# Varying a minibinder against a DUF7344 protein

A phenylalanine near the end of the chain marks one edge of the site on the target, a DUF7344 domain-containing protein from Halobacteria. The rest of the site spans helices and loops that mix nonpolar side chains with acidic ones.

Target sequence: MTSSSPPSDSAVLSPLSLDTVLELLANQRRRFALYSLLTADGSSVEFEPLIEDVATLEAALTEDALTRERYQDVAADLYQWHLPVLDDVGIIDYDPRQDLIRVFEDSCLRKWTLRVQQDEFL

Starting minibinder, 84 residues: SSYERFVEAFGSDEGLRDALERFVDLLEENGVTDKFEEFLESHPGEPRVLFRNNFSGFLSFWRESGLSPRQLEEFLRVYRQLAQ

Modelled complex:
């Protein structure tokens, strides 16, 4: 029977490097996803509310209507590109067959994301 | 009330007074002050911490309020000042 005493087993969730954090923040749509994911109540986010948050922010910044086309474009892009990127670096766990995204806390990513968010809506 | 606590939490800071007044004006102009009180009641805690740490909840509130993109941008600018 193995003990749960080895705390280094959780080191698989090691902090992201600064380079990785900055790369994640270099894309506007991915920033909007992170603002929503890292400020959600609890540790899980559903896919549809995430799409709605991102599409809403994009419409506000471009002073454009929130249209079905924008919603569908955001949904496709998040599903095919941005969520897989976030999953690959280990800050979310996303199964396309589930409508649930689990979010893992990373203090470096959270700190930089919130700082960038303060400047995003000037 | 939750709304009074919100106003006091931000209004006690001289540097946030103009942002708070603009935020309140936006709530009234869009007829959503009651909805915002309900949002505050469903998210207990310090109002300044709520603003900083529950941005996704504010996005949901703004979507349900039916704001135009220009009106939402105004809310976001003011929200950013309050969420420091």
């Amino acid at each position: 029977m193995t003990s749960s005493s080895p705390p280094s087993d959780s080191a698989v969730l090691s902090p992201l490097s600064l380079d990785t954090v900055l790369e994640l923040l270099a894309n506007q749509r991915r920033r909007f996803a992170l603002y929503s994911l890292l400020t959600a109540d609890g540790s899980s986010v559903e896919f549809e509310p995430l799409i709605e948050d991102v599409a809403t922010l994009e419409a506000a910044l471009t002073e454009d209507a929130l249209t079905r086309e924008r919603y569908q474009d955001v949904a496709a892009d998040l599903y095919q590109w941005h969520l897989p990127v976030l999953d690959d670096v280990g800050i979310i766990d996303y199964d396309p067959r589930q409508d649930l995204i689990r979010v893992f806390e990373d203090s470096c990513l959270r700190k930089w994301t919130l700082r960038v968010q303060q400047d995003e809506f000037l | 009330s939750s709304y009074e606590r919100f106003v006091e939490a931000f209004g006690s800071d001289e540097g946030l007074r103009d942002a708070l007044e603009r935020f309140v004006d936006l709530l009234e102009e869009n007829g959503v002050t009651d909805k915002f009180e309900e949002f505050l009641e469903s998210h207990p805690g310090e109002p300044r911490v709520l603003f900083r740490n529950n941005f996704s909840g504010f996005l949901s509130f703004w979507r349900e309020s039916g704001l135009s993109p220009r009106q939402l941008e105004e809310f976001l600018r003011v929200y950013r000042q309050l969420a420091q």

All structures and binding outcomes here are computational predictions, and none has been measured. The binder meets the target mainly through its fifth and sixth helices. Each round makes changes to the incumbent, the best design so far, and only a variant that ranks higher replaces it.

## Round 1: Glu73Lys and Ala83Ile

Together, Glu73Lys and Ala83Ile in helix 6 are predicted to strengthen binding greatly. Glu73 holds a negative charge close to target Glu63. Lysine turns that repulsion into a salt bridge, rests against target Ala60 and hydrogen-bonds to the backbone of target Leu61. Meanwhile, Ile83 lies against target Gln117 and Gln118, where alanine only grazes the latter. Neither change can be credited alone, and both carry forward.

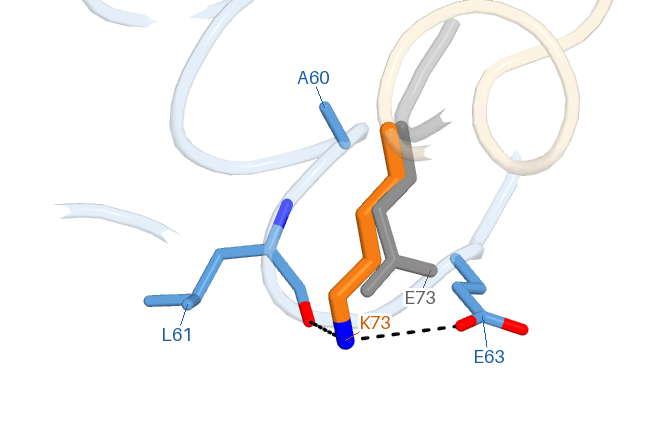
Glu73Lys, with the old side chain in gray, the new one in orange, and target Ala60, Leu61 and Glu63 in blue. In every panel, a dashed line is a polar contact in that particular model; some don't hold up in repeat predictions, and the text doesn't count them.

## Round 2: Pro69Tyr

Pro69Tyr, early in helix 6, is predicted to weaken binding. Proline fits against target Ala59, Glu63 and Asp64. Tyrosine leaves the acidic pair and reaches target Thr56, Ala60, Ala65 and Leu66, while binder Lys73 and Arg80 lose hydrogen bonds. The larger ring may displace the helix, and proline stays.

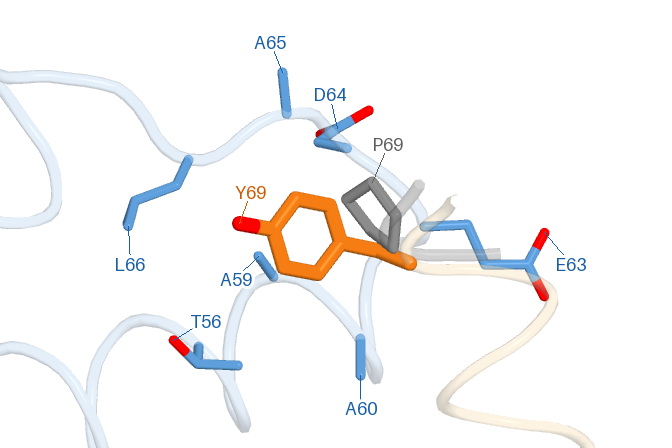
Pro69Tyr beside target Thr56, Ala59, Ala60 and Glu63 through Leu66.

## Round 3: Arg63Leu

Arg63Leu in helix 5 is predicted to destabilize the complex severely. Arginine forms salt bridges with target Glu52 and Asp53 and a hydrogen bond with target Thr56. A leucine side chain can supply neither, a likely explanation, although the variant cannot be placed reliably on the target.

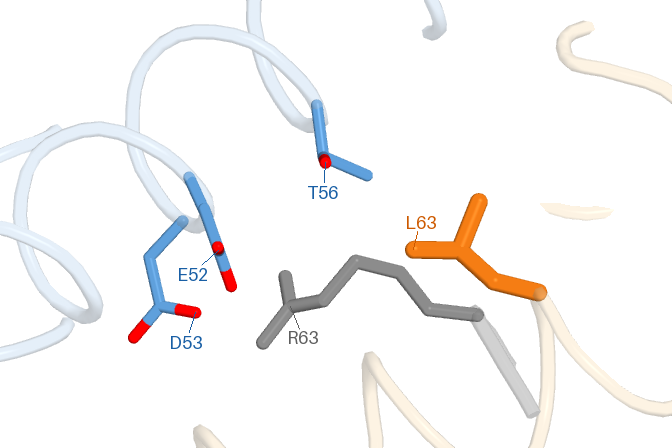
Arg63Leu with target Glu52, Asp53 and Thr56.

## Round 4: Phe55His

Phe55His, also in helix 5, is predicted to weaken binding sharply. Phenylalanine nestles among target Tyr35, Thr39 and Leu57. Histidine still meets Tyr35 and adds a hydrogen bond to target Gln117, but loses Leu57. The smaller, more polar ring seems a poor match for this nonpolar patch.

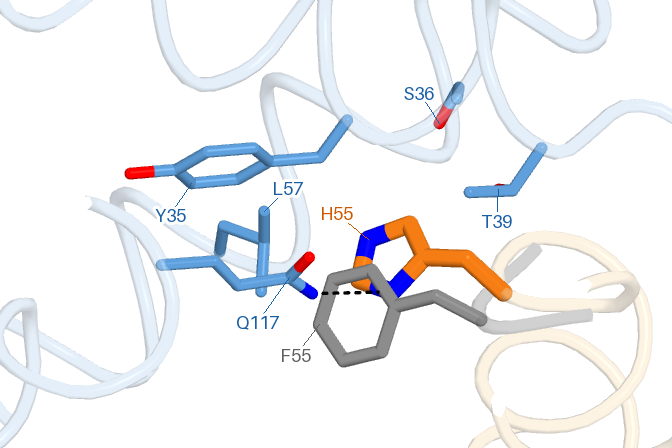
Phe55His among target Tyr35, Ser36, Thr39, Leu57 and Gln117.

## Round 5: Ser56Tyr

A large destabilization is predicted for Ser56Tyr in helix 5. Serine hydrogen-bonds to target Asp53 and, through its backbone, to target Thr39. The variant yields no dependable bound arrangement, so crowding by the bulky ring is only an inference.

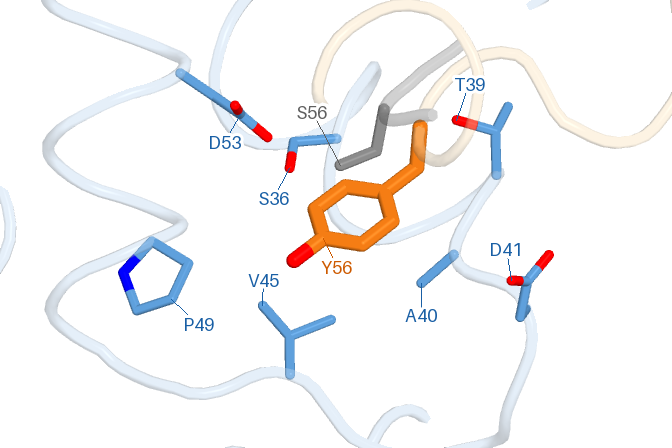
Ser56Tyr with target residues including Ser36, Thr39, Ala40 and Asp53.

## Round 6: Pro69Asp and Leu76Ala

Pairing Pro69Asp with Leu76Ala in helix 6 is predicted to weaken binding greatly. Asp69 trades proline's contacts for target Ala60, perhaps repelled by target Glu63 and Asp64. Leu76 spans target Leu57 and Phe121, whereas alanine only brushes Phe121 and Leu122. Added charge, lost nonpolar contact or both could be responsible.

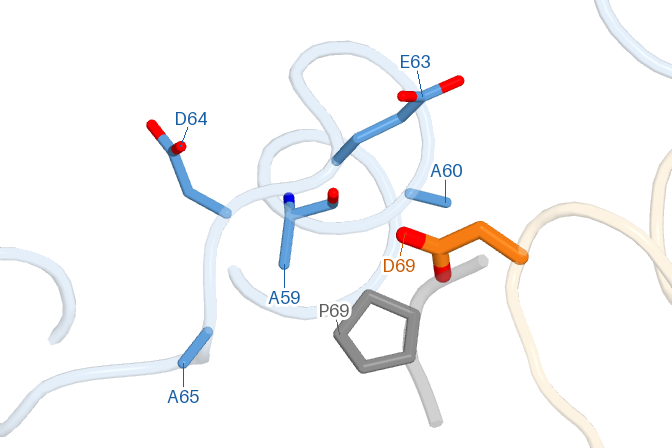
Pro69Asp near target Ala59, Ala60, Glu63, Asp64 and Ala65.

## Round 7: Arg63Pro

Arg63Pro is predicted to destabilize the complex strongly. Like leucine, proline removes the charge that pairs with target Glu52 and Asp53, and it may also distort helix 5. No trustworthy model of the complex emerges to check this.

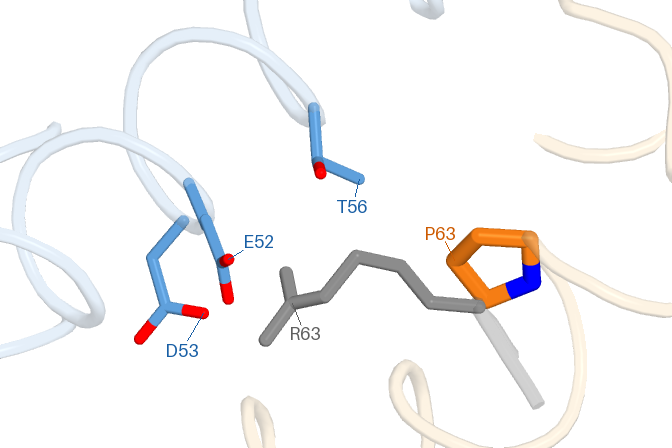
Arg63Pro laid onto the earlier design's pose, with target Glu52, Asp53 and Thr56.

## Round 8: Ser56His and Leu76Trp

Weaker binding is predicted when Ser56His accompanies Leu76Trp. His56 preserves serine's hydrogen bonds and adds contact with target Ala40. Trp76 leans on target Leu122 instead of Leu57 and Phe121, and several contacts earlier in helix 6 disappear. Extra bulk may shift the binder, though the effects of the two changes cannot be separated.

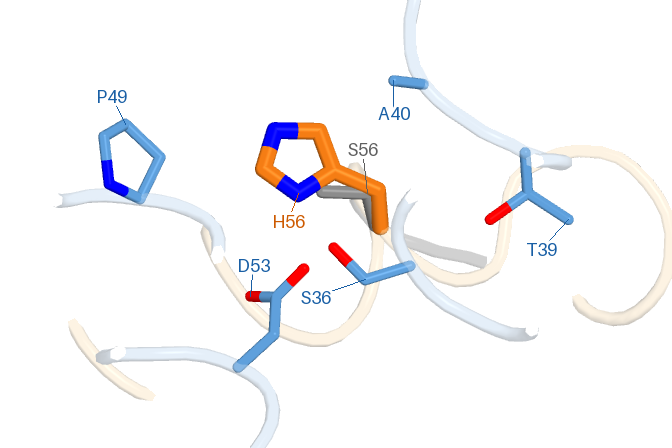
Ser56His beside target Ser36, Thr39, Ala40, Pro49 and Asp53.

## Round 9: Asn53Glu

Asn53Glu in helix 4 leaves predicted binding about the same. Both side chains only skim target Thr39 and Arg110 in this comparison. Glutamate could in principle pair with that arginine, but no salt bridge appears, and asparagine stays.

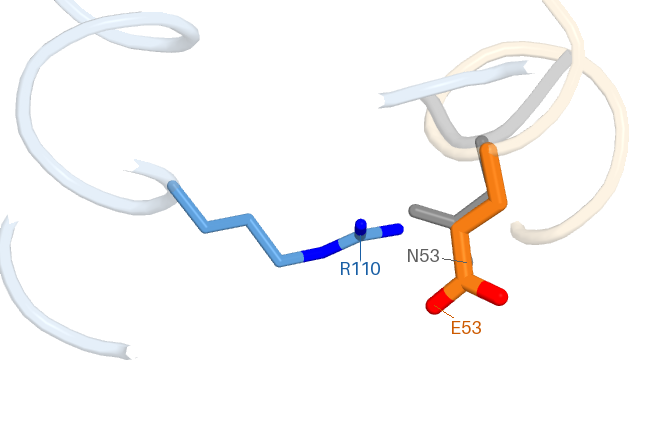
Asn53Glu with target Arg110.

## Round 10: Phe55Val

Phe55Val is predicted to weaken binding drastically. Valine is nonpolar but probably too short to reach across target Tyr35 and Leu57 as the ring does. The variant's placement is too uncertain to describe new contacts.

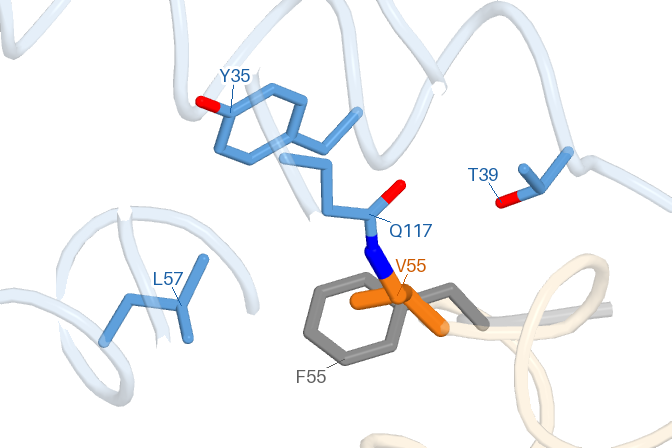
Phe55Val among target Tyr35, Thr39, Leu57 and Gln117.

## Round 11: Leu72Tyr

In helix 6, Leu72Tyr is predicted to destabilize the complex greatly. Tyrosine keeps leucine's contact with target Ala60 and adds Thr56, while binder Ile83 loses target Gln117. These differences hardly explain so large an effect, though a long, polar-tipped ring may fit badly between the helices.

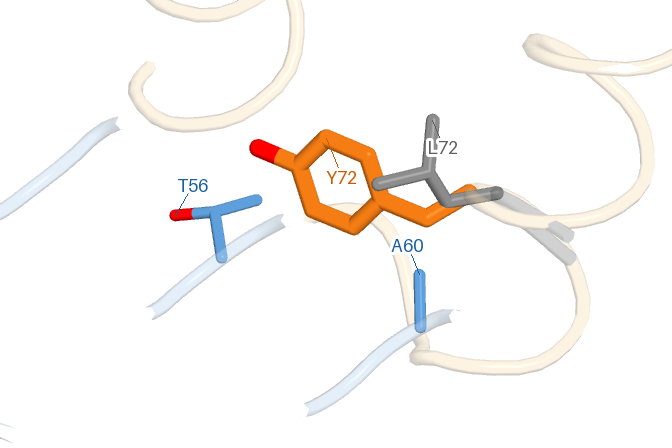
Leu72Tyr facing target Thr56 and Ala60.

## Round 12: His43Glu

His43Glu, in a binder loop, is predicted to weaken binding considerably. Histidine has no consistent partner, but glutamate brings a negative charge near target Asp41. Binder Lys73, Leu76 and Ile83 also lose contacts, suggesting that repulsion at the rim can unsettle the wider interface.

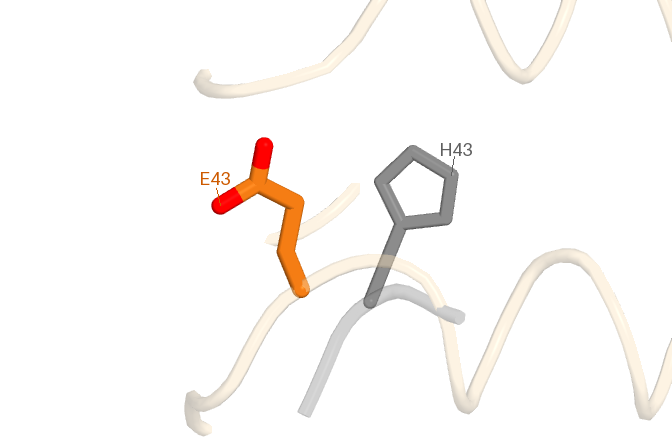
His43Glu with the old binder laid onto the new pose and no target residue near enough to draw.

## Round 13: Arg80Val

Arg80Val, late in helix 6, is predicted to strengthen binding. Arginine lies along target Gln118 and Leu122 and hydrogen-bonds to the Gln118 backbone. Valine gives up that bond and settles against target Gln117, Gln118 and Phe121. Binder Arg77 gains a hydrogen bond to the Phe121 backbone, although Ile83 loses its packing against Gln118. A compact nonpolar group may suit the target's aromatic tail better. Val80 joins the incumbent.

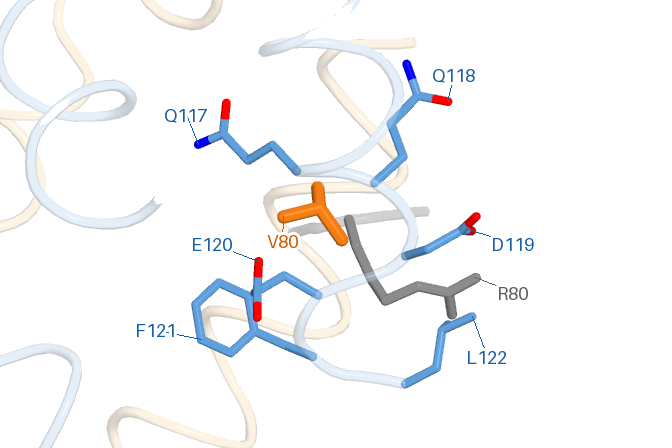
Arg80Val beside target Gln117 through Leu122.

## Round 14: Leu72Ile

Leu72Ile is predicted to stabilize the complex. Leucine meets target Ala60, while isoleucine also reaches Thr56. Tyrosine touches the same pair with the opposite outcome, so shape probably matters: isoleucine branches near the backbone without adding volume. The change carries forward.

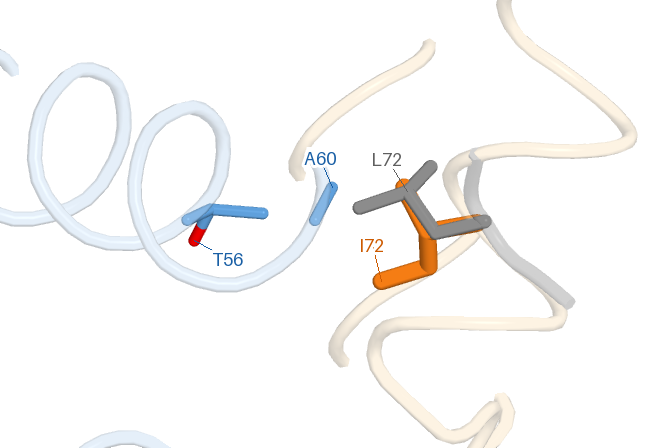
Leu72Ile facing target Thr56 and Ala60.

## Round 15: Arg70Ala

Arg70Ala in helix 6 has essentially no effect on predicted stability. Either residue touches target Glu63, and arginine makes no salt bridge there, which may be why its charge is dispensable. The incumbent keeps Arg70.

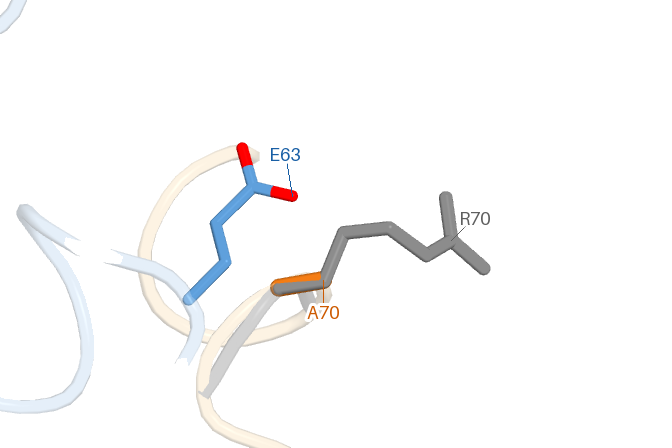
Arg70Ala with target Glu63.

## Round 16: Leu59Ser and Arg70Leu

Leu59Ser in helix 5, combined with Arg70Leu, is predicted to weaken binding greatly. Leu59 covers target Asp53 and Leu57, whereas serine hydrogen-bonds to Asp53 and leaves Leu57. Leu70 still touches target Glu63. Since binder position 70 tolerates alanine, the serine is the likelier cause, but it is not tested alone.

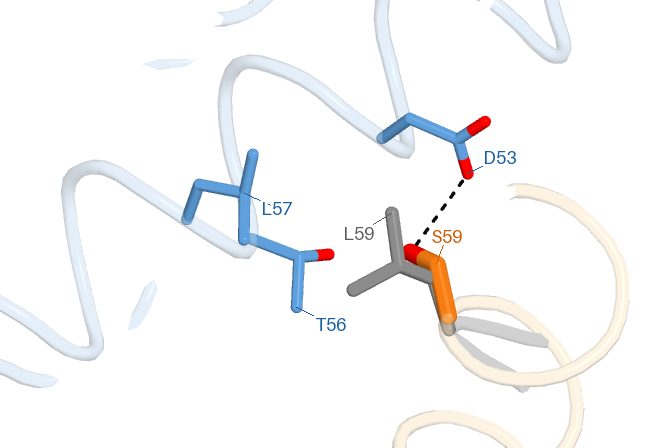
Leu59Ser near target Asp53, Thr56 and Leu57.

## Round 17: Leu59Arg and Arg63Met

Leu59Arg with Arg63Met is predicted to destabilize the complex severely. Arg59 forms a salt bridge with target Asp53 and touches Pro49, but loses Leu57. Met63 lacks arginine's salt bridges and scarcely reaches target Thr56. Moving the positive charge one helical turn apparently cannot replace the original combination of packing and charge pairing.

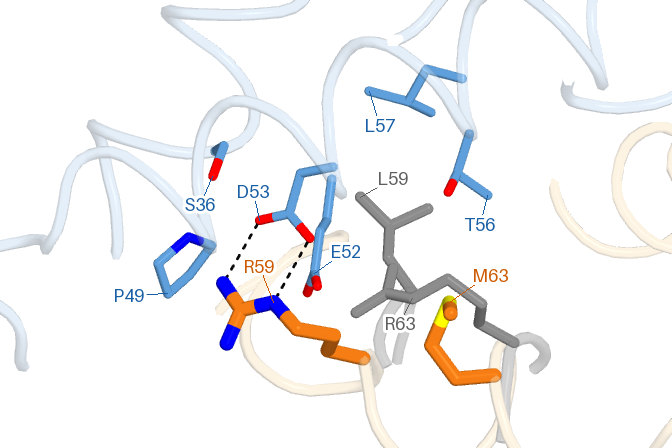
Leu59Arg and Arg63Met with target Ser36, Pro49, Glu52, Asp53, Thr56 and Leu57.

## Round 18: Ile83Met

Predicted binding holds roughly steady with Ile83Met, near the binder's end. Isoleucine now only grazes target Gln117 and Gln118, while methionine rests on target Leu114 and Gln117. The closer contact brings no clear benefit, and Ile83 remains.

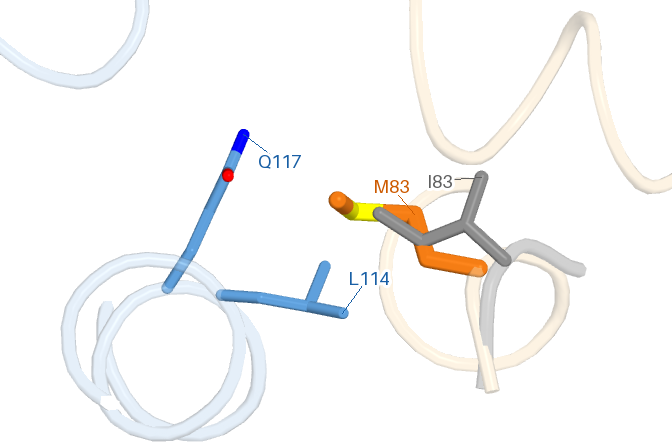
Ile83Met beside target Leu114 and Gln117.

## Round 19: Trp62Phe and Arg70Lys

Trp62Phe in helix 5 and Arg70Lys together leave predicted stability about unchanged. Neither ring at binder position 62 engages the target consistently, and lysine preserves arginine's charge and its contact with target Glu63. Neither change is kept.

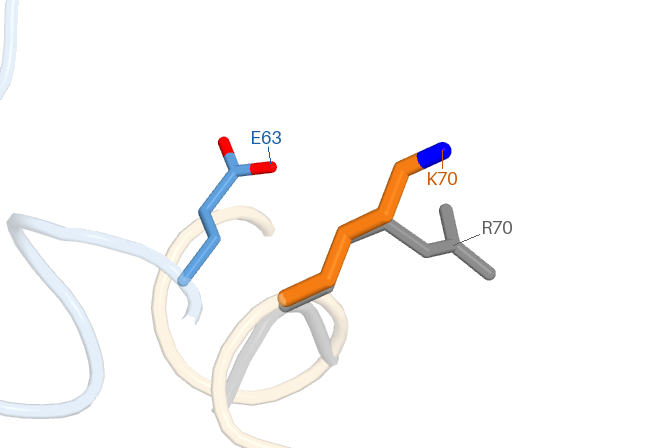
Arg70Lys with target Glu63.

## The final design: Leu72Ile, Glu73Lys, Arg80Val and Ala83Ile

The incumbent from round 14 is the best of the series. It is predicted to bind far more strongly than the start, with a confidently modelled interface.

Final sequence: SSYERFVEAFGSDEGLRDALERFVDLLEENGVTDKFEEFLESHPGEPRVLFRNNFSGFLSFWRESGLSPRQIKEFLRVYVQLIQ

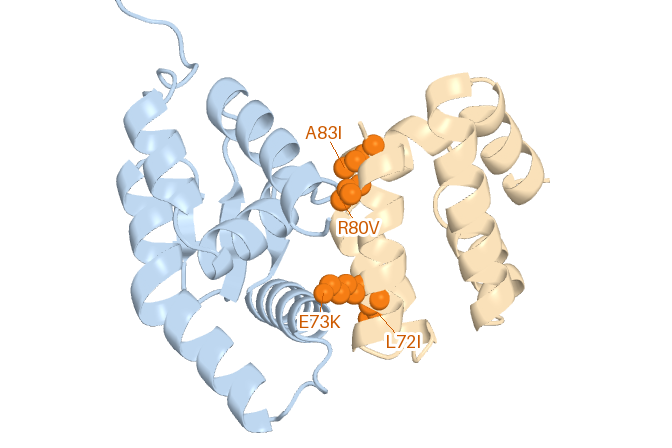
The whole final complex, with the target in pale blue, the binder in pale orange and side chains that differ from the start as orange spheres.

## What this target wants from a binder

The predictions favor a nonpolar center flanked by well-placed positive charges. Binder Phe55, Leu59 and Leu76 gather around target Leu57, with Phe55 extending to target Tyr35 and Leu76 to target Phe121. Binder Arg63 pairs with target Glu52 and Asp53, and binder Lys73 with target Glu63.

Compact side chains are favored around these anchors: a hydrogen-bonding serine at binder position 56, proline at 69, isoleucine at 72 and valine at 80. Positions 53, 62, 70 and 83 tolerate the alternatives tried.

The predictions argue against shrinking the central nonpolar residues or making them polar, removing the binder's Arg63, placing large rings at binder positions 56, 69, 72 and possibly 76, and bringing negative charge near target Asp41 or Glu63.